# Side-chain substitutions in a nanobody directed at an actinomycete luciferase domain-containing protein

A binder for this site must cover nonpolar side chains while accommodating the charges beside them. The target, a luciferase domain-containing protein from Actinomycetes, presents a largely helical surface on which leucine, valine and phenylalanine lie among basic and acidic residues, with a loop contributing tryptophan and proline. Burying such a surface risks stripping water from polar groups without giving them new partners.

Target sequence: MAAASRAMTQLVSWPDLVVARPSCGTGWALRSVRAEIAHFHSDRSADLHLTAGKIRRFENDLKDLSAIRLVPDSHWVTICLECDADIDLLLTLVSVALHAHQGCPDPGSVPPARCNDQHGGRARDFP

Starting nanobody: DVQLVESGGGLVHPGGSLRLSCAASGRTDDTVAMGWFRQAPGKDREFVAAISTNGYATYYADSVQGRFTISRDNDKNSVYLQMNSLKPEDTAVYYCAALESVSRPNTRENYDYWGRGTQVTVSS

In silico complex, binder last:
Amino acid sequence: MAAASRAMTQLVSWPDLVVARPSCGTGWALRSVRAEIAHFHSDRSADLHLTAGKIRRFENDLKDLSAIRLVPDSHWVTICLECDADIDLLLTLVSVALHAHQGCPDPGSVPPARCNDQHGGRARDFP
Amino acid sequence: DVQLVESGGGLVHPGGSLRLSCAASGRTDDTVAMGWFRQAPGKDREFVAAISTNGYATYYADSVQGRFTISRDNDKNSVYLQMNSLKPEDTAVYYCAALESVSRPNTRENYDYWGRGTQVTVSS
């Protein structure tokens, strides 16, 4: 079973998450009542909606993680999923993202739901 | 800062059970996960288990998978380690730790705060 599928199997058991269609139209999403939290566009990666605030707070940590790709000006980070250790990191980051979206958002700061999706080449839907 | 106090250690026979507790106090707003590590005499401190702050992500070392269960009570700001089917190899000082970085939860160098430890001894 591919790493993204194993991660999804664990994450759908979390009471705060539901499976949804991603706003970008490709693959699978996990969402809370407040936001899309994760997009799975392939069996090898996920985009995580950490928010700009959490990305800034944890920027040094994120830069030191080889599995994490930061995208300039994005509210999302991309994680590469090649092994079980990457899944563990993903679970931690989803917990951080859920916390970030449970805060009291500024009314004028509703972020666009634009993930880091890379066009082309995707062949896989997740459950 | 975060203060961590472990309790529940003791002496048990092989096959027995213990439940460790870790009470967290102080500024815990930035805690991402809490974990248990252990150190046997002459060995490095090794990962045992961790749990995310929301309580839903759990992580276990292979050597304890299926025998130990980590859980969290956010109302008491406490983390628990239920240790079943204990073996002499589980003998160690057990340390509670708090993670304030977004990093791999099984790596002791990533943890920012540590308790003083509680001794667990499993002997026949």

Residues are numbered sequentially along each chain, not by an antibody convention, and CDR1 to CDR3 are the nanobody's binding loops. Every structure and every effect on binding described here comes from computation, not experiment. Each candidate is made from, and compared with, the running best, initially the starting nanobody.

## Ser101→Pro

Ser101→Pro in CDR3 is predicted to be severely damaging. The serine rests against the target's Asp61, which the proline scarcely reaches, and the binder's Val32 loses contact with the target's Phe58. Proline restricts the backbone and lacks an amide hydrogen, so it may disturb the fit of the loop.

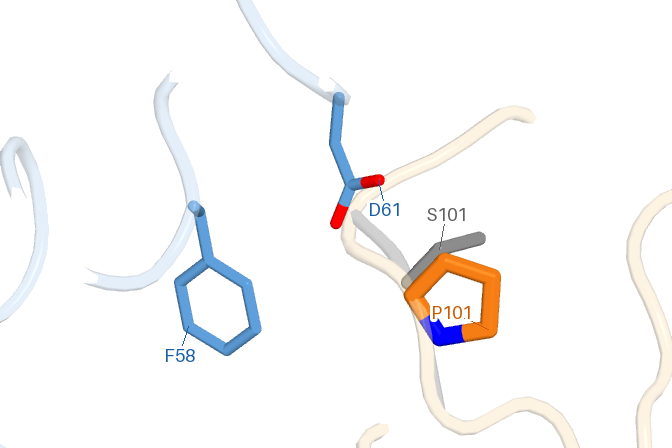
Ser101→Pro near the target's Phe58 and Asp61, with the old side chain gray, the new one orange and target residues blue. Only one of the repeated predictions is pictured each time, with dashes for its possible hydrogen bonds; the description keeps to bonds found in a majority of the models.

## Ala57→Val, Arg104→Tyr and Glu109→Gly

Combining Ala57→Val, Arg104→Tyr and Glu109→Gly is expected to hurt. In CDR3, Arg104 forms a salt bridge with the target's Asp86; tyrosine substitutes a hydrogen bond and adds contact with the target's Leu65 and Leu89. Val57 in CDR2 keeps the alanine's partners, and position 109 has no steady contact either way. The lost charge pair is a plausible cause, though it is not isolated.

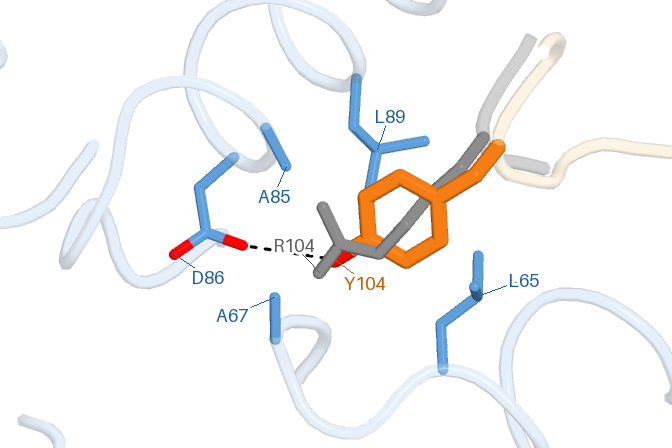
Arg104→Tyr among the target's Leu65, Ala85, Asp86 and Leu89.

## Ala57→Val, Arg104→Tyr and Asn106→Asp

Ala57→Val and Arg104→Tyr, now with Asn106→Asp, give a large predicted loss. The candidate cannot be placed reliably on the target, so its contacts explain nothing. Asn106 has no steady partner beforehand, but removing a positive charge and adding a negative one may suit CDR3 poorly near the target's Asp86.

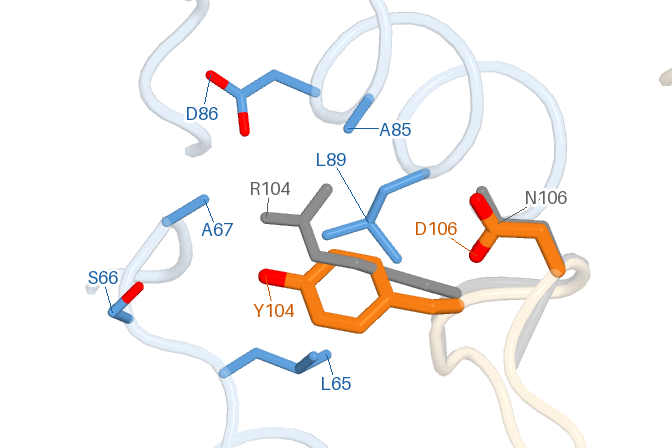
Arg104→Tyr and Asn106→Asp, laid onto the earlier pose near the target's Leu65, Ala85, Asp86 and Leu89.

## Asn54→Asp, Tyr59→Gln and Ser103→Gly

With Asn54→Asp, Tyr59→Gln and Ser103→Gly, the candidate comes out far behind in the prediction, again without a dependable pose. In the running best, Asn54 of CDR2 touches the target's Ser95, while Tyr59 lies against the target's Asp88 and Leu91 and hydrogen-bonds to Thr92. Ser103 makes only marginal contact. Losing the aromatic ring may matter, but the three effects cannot be separated.

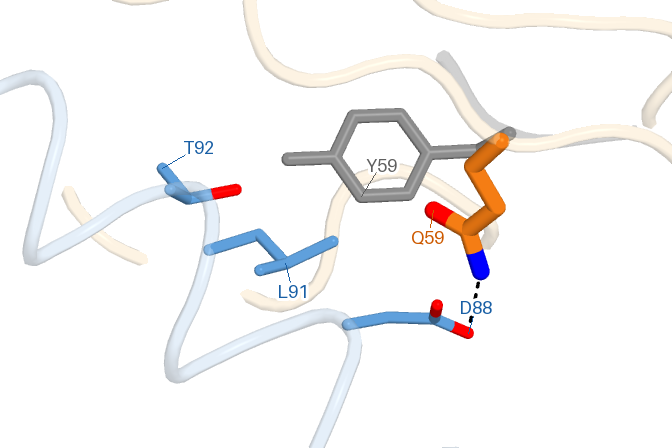
Tyr59→Gln beside the target's Asp88, Leu91 and Thr92.

## Asp29→Ser, Thr53→Trp and Tyr56→His

Asp29→Ser, Thr53→Trp and Tyr56→His together are predicted to be advantageous, and this candidate becomes the running best. In CDR2, Thr53 only grazes the target's Ser95, whereas tryptophan bonds to it through the backbone and extends over the target's His99 and Gln102. His56 keeps the tyrosine's contacts with the target's Trp14 and Pro15 and adds a backbone hydrogen bond to Trp14.

Ser29 in CDR1 just reaches the target's His99, and the binder's Asn54 gains hydrogen bonds to the target's Asp16 and Ser95. Wider coverage of the helix probably contributes, although the credit belongs to the set.

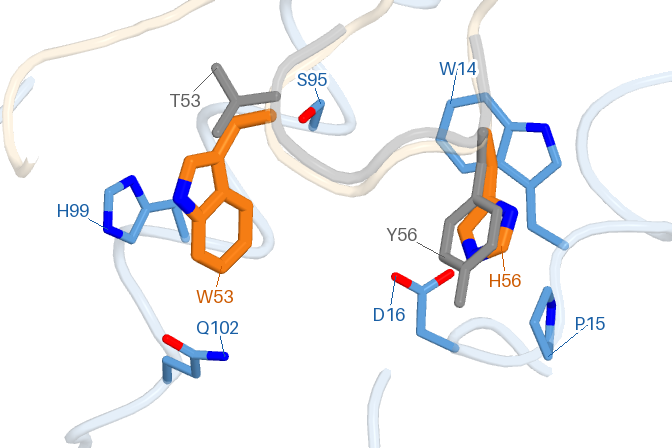
Tyr56→His and Thr53→Trp near the target's Trp14, Pro15, Ser95, His99 and Gln102.

## Val32→Phe, Tyr59→Leu and Val102→Thr

A large predicted loss follows Val32→Phe, Tyr59→Leu and Val102→Thr. The two valines, in CDR1 and CDR3, originally cover the target's nonpolar Phe58, Leu93 and Val96. The binder now adopts another pose, with Phe32 and Thr102 near the target's Ala20 and Arg21, and Leu59 near its Met8 and Trp28. Added bulk, added polarity and the loss of the tyrosine's hydrogen bonds could each disfavor the original site.

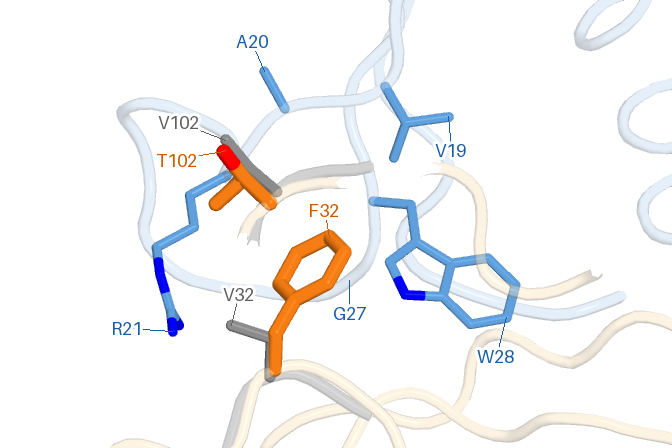
Val102→Thr and Val32→Phe near the target's Val19, Ala20, Arg21 and Trp28, with the old binder laid onto the new pose.

## Asn54→Ser and His56→Ile

Asn54→Ser with His56→Ile is expected to reduce affinity sharply. Serine retains the backbone bond to the target's Ser95 but loses the asparagine's side-chain bonds to Asp16 and Ser95. Isoleucine still meets the target's Trp14 and Pro15, without the backbone bond to Trp14. Nonpolar contact alone seems insufficient for this part of CDR2.

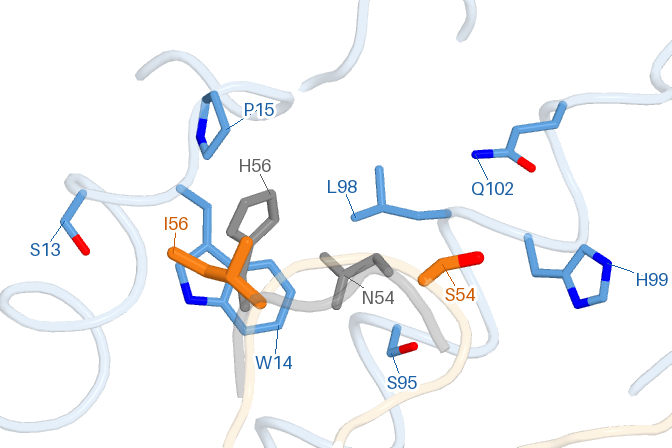
Asn54→Ser and His56→Ile near the target's Trp14, Pro15, Ser95 and His99.

## Trp53→Thr, His56→Tyr and Ala57→Val

The reversions Trp53→Thr and His56→Tyr, joined by Ala57→Val, are predicted to be strongly damaging. Threonine gives up the target's His99 and Gln102, tyrosine lacks the backbone bond to its Trp14, and Val57 finds no new partner. Since Ser29 remains, the result suggests that the earlier gain depends on CDR2, though the valine complicates the comparison.

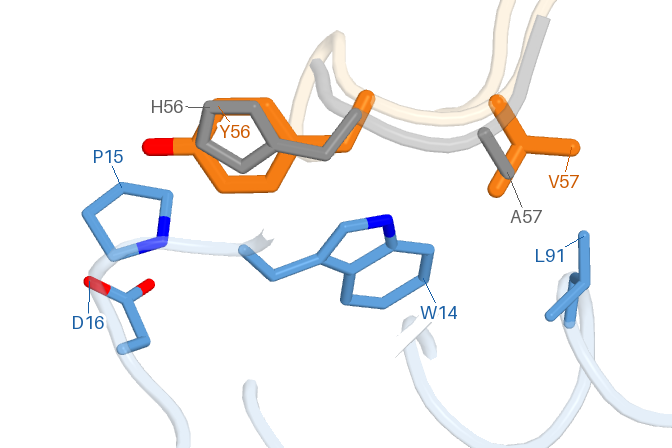
His56→Tyr and Ala57→Val beside the target's Trp14, Pro15, Asp16 and Leu91.

## Asp30→Ala and Ser101→Asp

Asp30→Ala and Ser101→Asp leave the candidate far behind in the prediction. Alanine in CDR1 keeps a backbone bond to the target's Arg57 but forfeits the salt bridge. Asp101 brings a negative charge close to the target's Asp61, and the binder's Val102 loses its backbone bond to that residue. Both substitutions appear to worsen the electrostatic match.

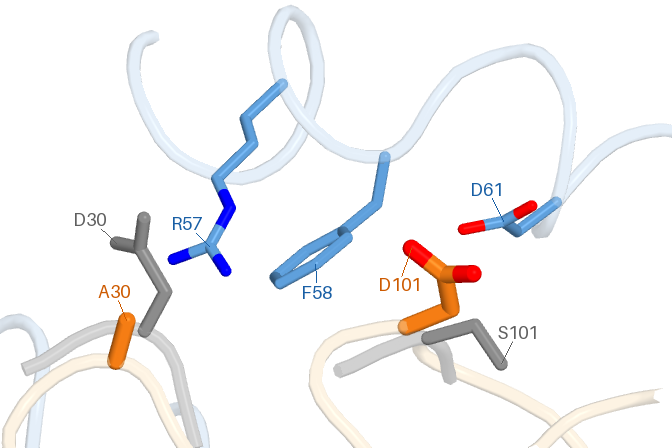
Asp30→Ala and Ser101→Asp near the target's Arg57, Phe58 and Asp61.

## Asp30→Asn, Val32→Thr and Val102→Leu

Asp30→Asn, Val32→Thr and Val102→Leu are predicted to be tolerated, with little net change, and the running best stands. Asn30 stays against the target's Arg57 without a salt bridge, and Thr32 keeps the target's Phe58 but loses Val96. The longer Leu102 adds contact with the target's Asp61 and Leu62. Its extra coverage may offset the losses, or all three effects may be small.

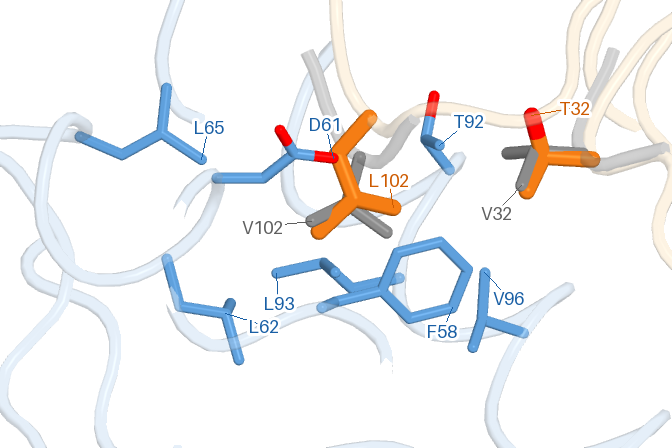
Val102→Leu and Val32→Thr near the target's Phe58, Asp61, Leu62, Leu93 and Val96.

## Ala57→Leu

Ala57→Leu alone is expected to enhance affinity and gives the new running best. Leucine meets the same target residues as alanine, Trp14 and Leu91, and plausibly fills the nonpolar space beside them more fully.

Contacts also shift elsewhere. In CDR1, Ser29 and Asp30 engage the target's Lys54, and Thr31 gains a backbone bond to the target's His99. A few are lost, including the bond from the binder's Asn54 to the target's Asp16, so the benefit need not be purely local.

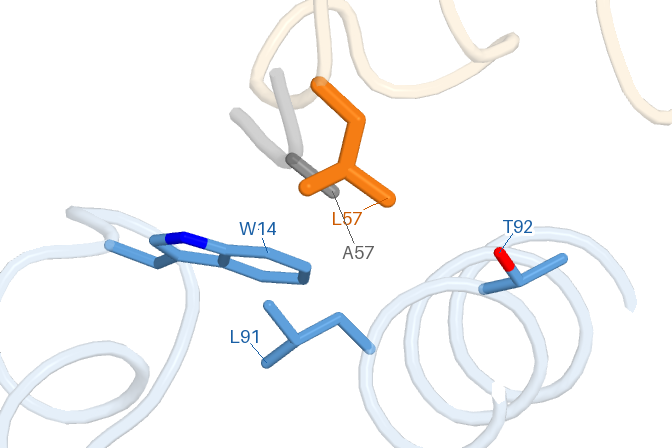
Ala57→Leu beside the target's Trp14, Leu91 and Thr92.

## Ser101→Asp

On its own, Ser101→Asp produces a large predicted loss. Where serine lightly touches the target's Phe58 and Asp61, aspartate places one carboxylate close to another. Repulsion from Asp61 is the likely cause, and contacts gained by the binder's Trp53 and Val102 do not compensate.

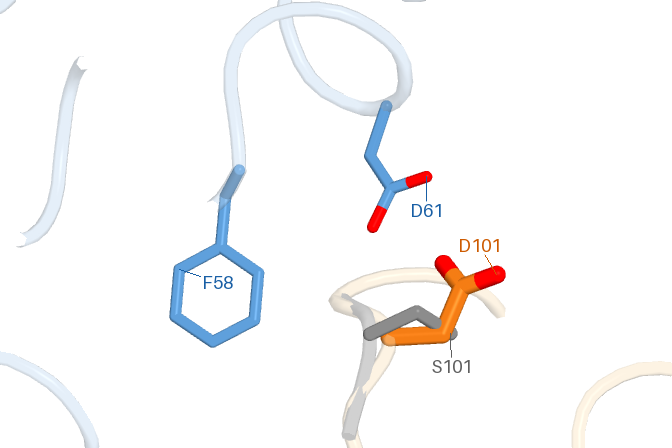
Ser101→Asp next to the target's Phe58 and Asp61.

## Thr31→Glu and Ser52→Thr

The pair Thr31→Glu and Ser52→Thr comes out ahead in the prediction and is carried forward as the running best. Glu31 preserves the backbone bond to the target's His99, and Thr52 in CDR2 brushes the target's Thr92 as well as Ser95. These local differences explain little. The gain may arise through the neighboring Trp53, which adds a backbone bond to the target's Ser95 and contact with Leu98, although the binder's His56 loses a bond to the target's Asp16.

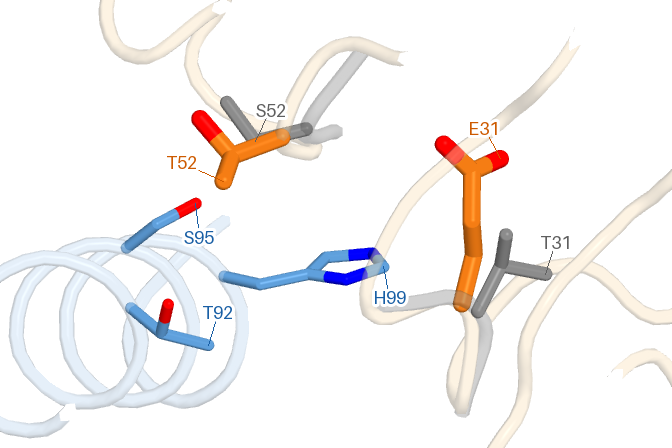
Thr31→Glu and Ser52→Thr near the target's Thr92, Ser95 and His99.

## Ser29→Leu

Ser29→Leu is expected to hurt considerably. The serine's backbone bond to the target's Lys54 disappears, and leucine finds no steady partner. The binder's Trp53 and Asn54 also lose hydrogen bonds, to the target's Ser95 and Asp16 respectively. A bulky nonpolar residue here may therefore alter how both CDR1 and CDR2 are seated.

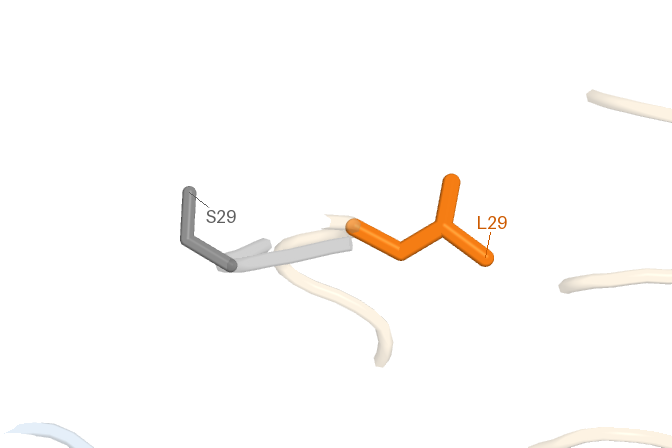
Ser29→Leu, with the old binder laid onto the new pose and no target residue close enough to be drawn.

## Glu31→Asp, Thr52→Lys and Leu57→Thr

Glu31→Asp, Thr52→Lys and Leu57→Thr are together predicted to be highly damaging. Asp31 loses the backbone bond to the target's His99, and the smaller, more polar Thr57 no longer covers the target's Leu91. Lys52 gains a hydrogen bond to the target's Thr92, but the binder's Ser29, Trp53 and Asn54 each lose one. The new bond appears to be poor compensation.

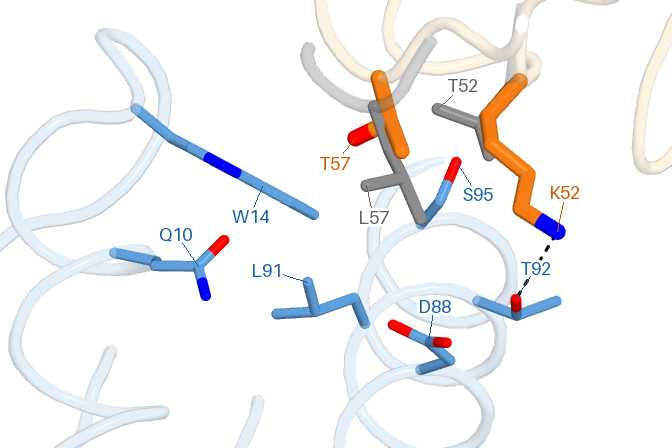
Leu57→Thr and Thr52→Lys near the target's Trp14, Leu91, Thr92 and Ser95.

## Glu31→Thr, Trp53→Thr and His56→Tyr

Restoring three starting residues through Glu31→Thr, Trp53→Thr and His56→Tyr brings a large predicted loss. Thr31 has no steady contact, and Thr53 abandons the target's Leu98, His99 and Gln102. Tyr56 gains a hydrogen bond to the target's Asp16, but the binder's Asn54 loses its own. This again points to the value of Trp53 and His56 without separating them.

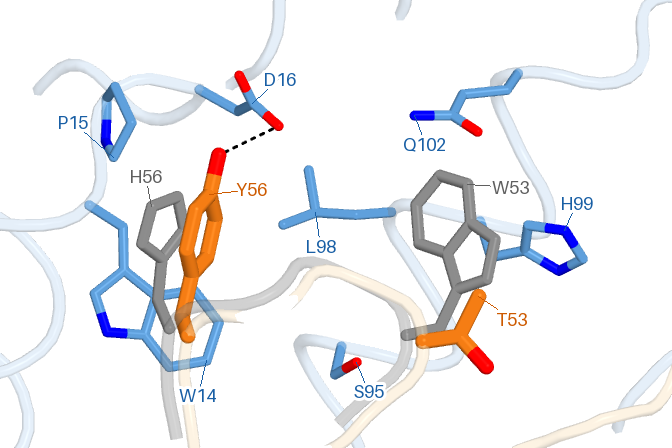
His56→Tyr and Trp53→Thr near the target's Trp14, Asp16, Ser95, Leu98 and His99.

## Asp30→Ser, Trp53→Phe and Ser101→Ala

Asp30→Ser, Trp53→Phe and Ser101→Ala put the candidate far behind in the prediction, and no trustworthy pose emerges. Serine cannot reproduce Asp30's salt bridges to the target's Lys54 and Arg57. Phenylalanine is smaller than tryptophan and lacks its hydrogen-bond donor, while alanine removes a hydroxyl near the target's Asp61. Which change matters most is unresolved.

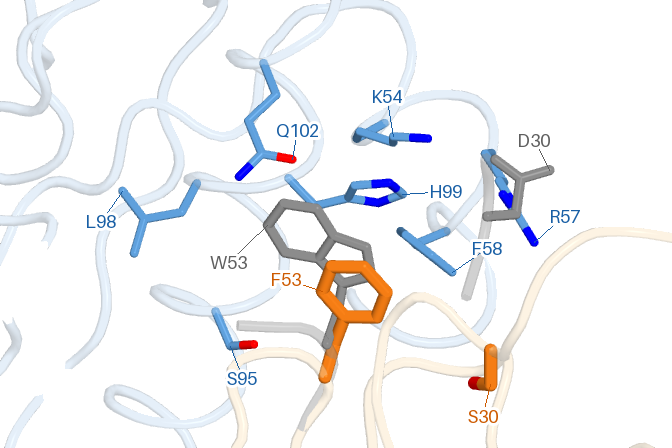
Trp53→Phe and Asp30→Ser near the target's Lys54, Arg57, Leu98, His99 and Gln102.

## Leu57→Arg and Ser101→Asp

Leu57→Arg with Ser101→Asp is expected to reduce affinity greatly, and the pose is too uncertain to interpret. Arginine replaces a nonpolar residue that lies against the target's Leu91 with a charged one. Because Ser101→Asp alone already gives a large predicted loss, the arginine's own effect is unknown.

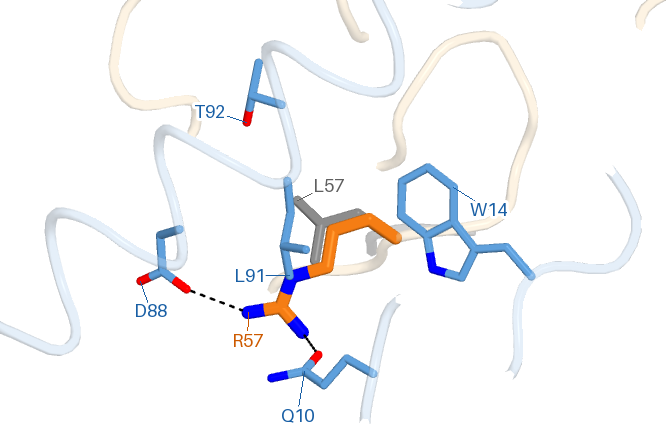
Leu57→Arg near the target's Trp14, Asp88, Leu91 and Thr92.

## The resulting design and the requirements of the site

The best design overall carries Asp29→Ser, Thr31→Glu, Ser52→Thr, Thr53→Trp, Tyr56→His and Ala57→Leu. It comes out far ahead of the starting nanobody in the prediction, with a confidently modelled interface.

Final nanobody: DVQLVESGGGLVHPGGSLRLSCAASGRTSDEVAMGWFRQAPGKDREFVAAITWNGHLTYYADSVQGRFTISRDNDKNSVYLQMNSLKPEDTAVYYCAALESVSRPNTRENYDYWGRGTQVTVSS

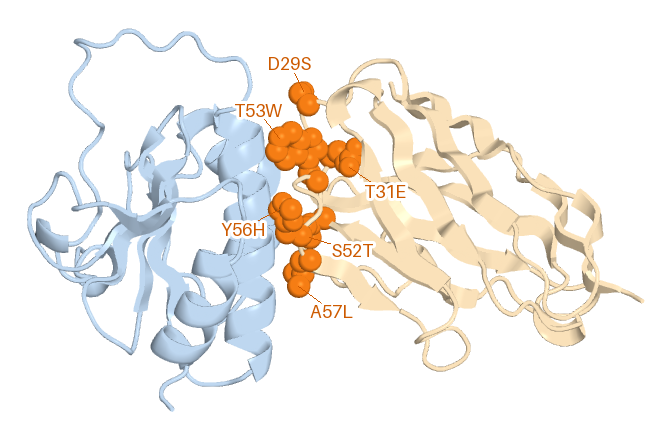
The final complex, with the target pale blue, the binder pale orange and side chains that differ from the start shown as orange spheres.

The predictions favor a CDR2 that combines broad packing with hydrogen bonds. The binder's Trp53 spreads over the target's Leu98, His99 and Gln102, its Asn54 links the target's Asp16 and Ser95, and its His56 rests on the target's Trp14 and Pro15. Leucine at binder position 57, against the target's Leu91, is the only predicted gain traced to a single substitution.

In CDR1, the favored arrangement has a small serine at 29, an aspartate at 30 facing the target's Lys54 and Arg57, and Glu31 bonded through its backbone to the target's His99. In CDR3, Glu100 also pairs with the target's Arg57. Valines at binder positions 32 and 102 cover the target's Phe58, Val96 and Leu93, although threonine and leucine, respectively, are tolerated in a candidate that also carries Asn30.

The clearest things to avoid are aspartate or proline at binder position 101, beside the target's Asp61, and leucine at 29. Combinations that replace Trp53, Asn54, Tyr59 or Arg104, or put a polar residue at 57, are also disfavored in the predictions, though the individual contributions remain uncertain.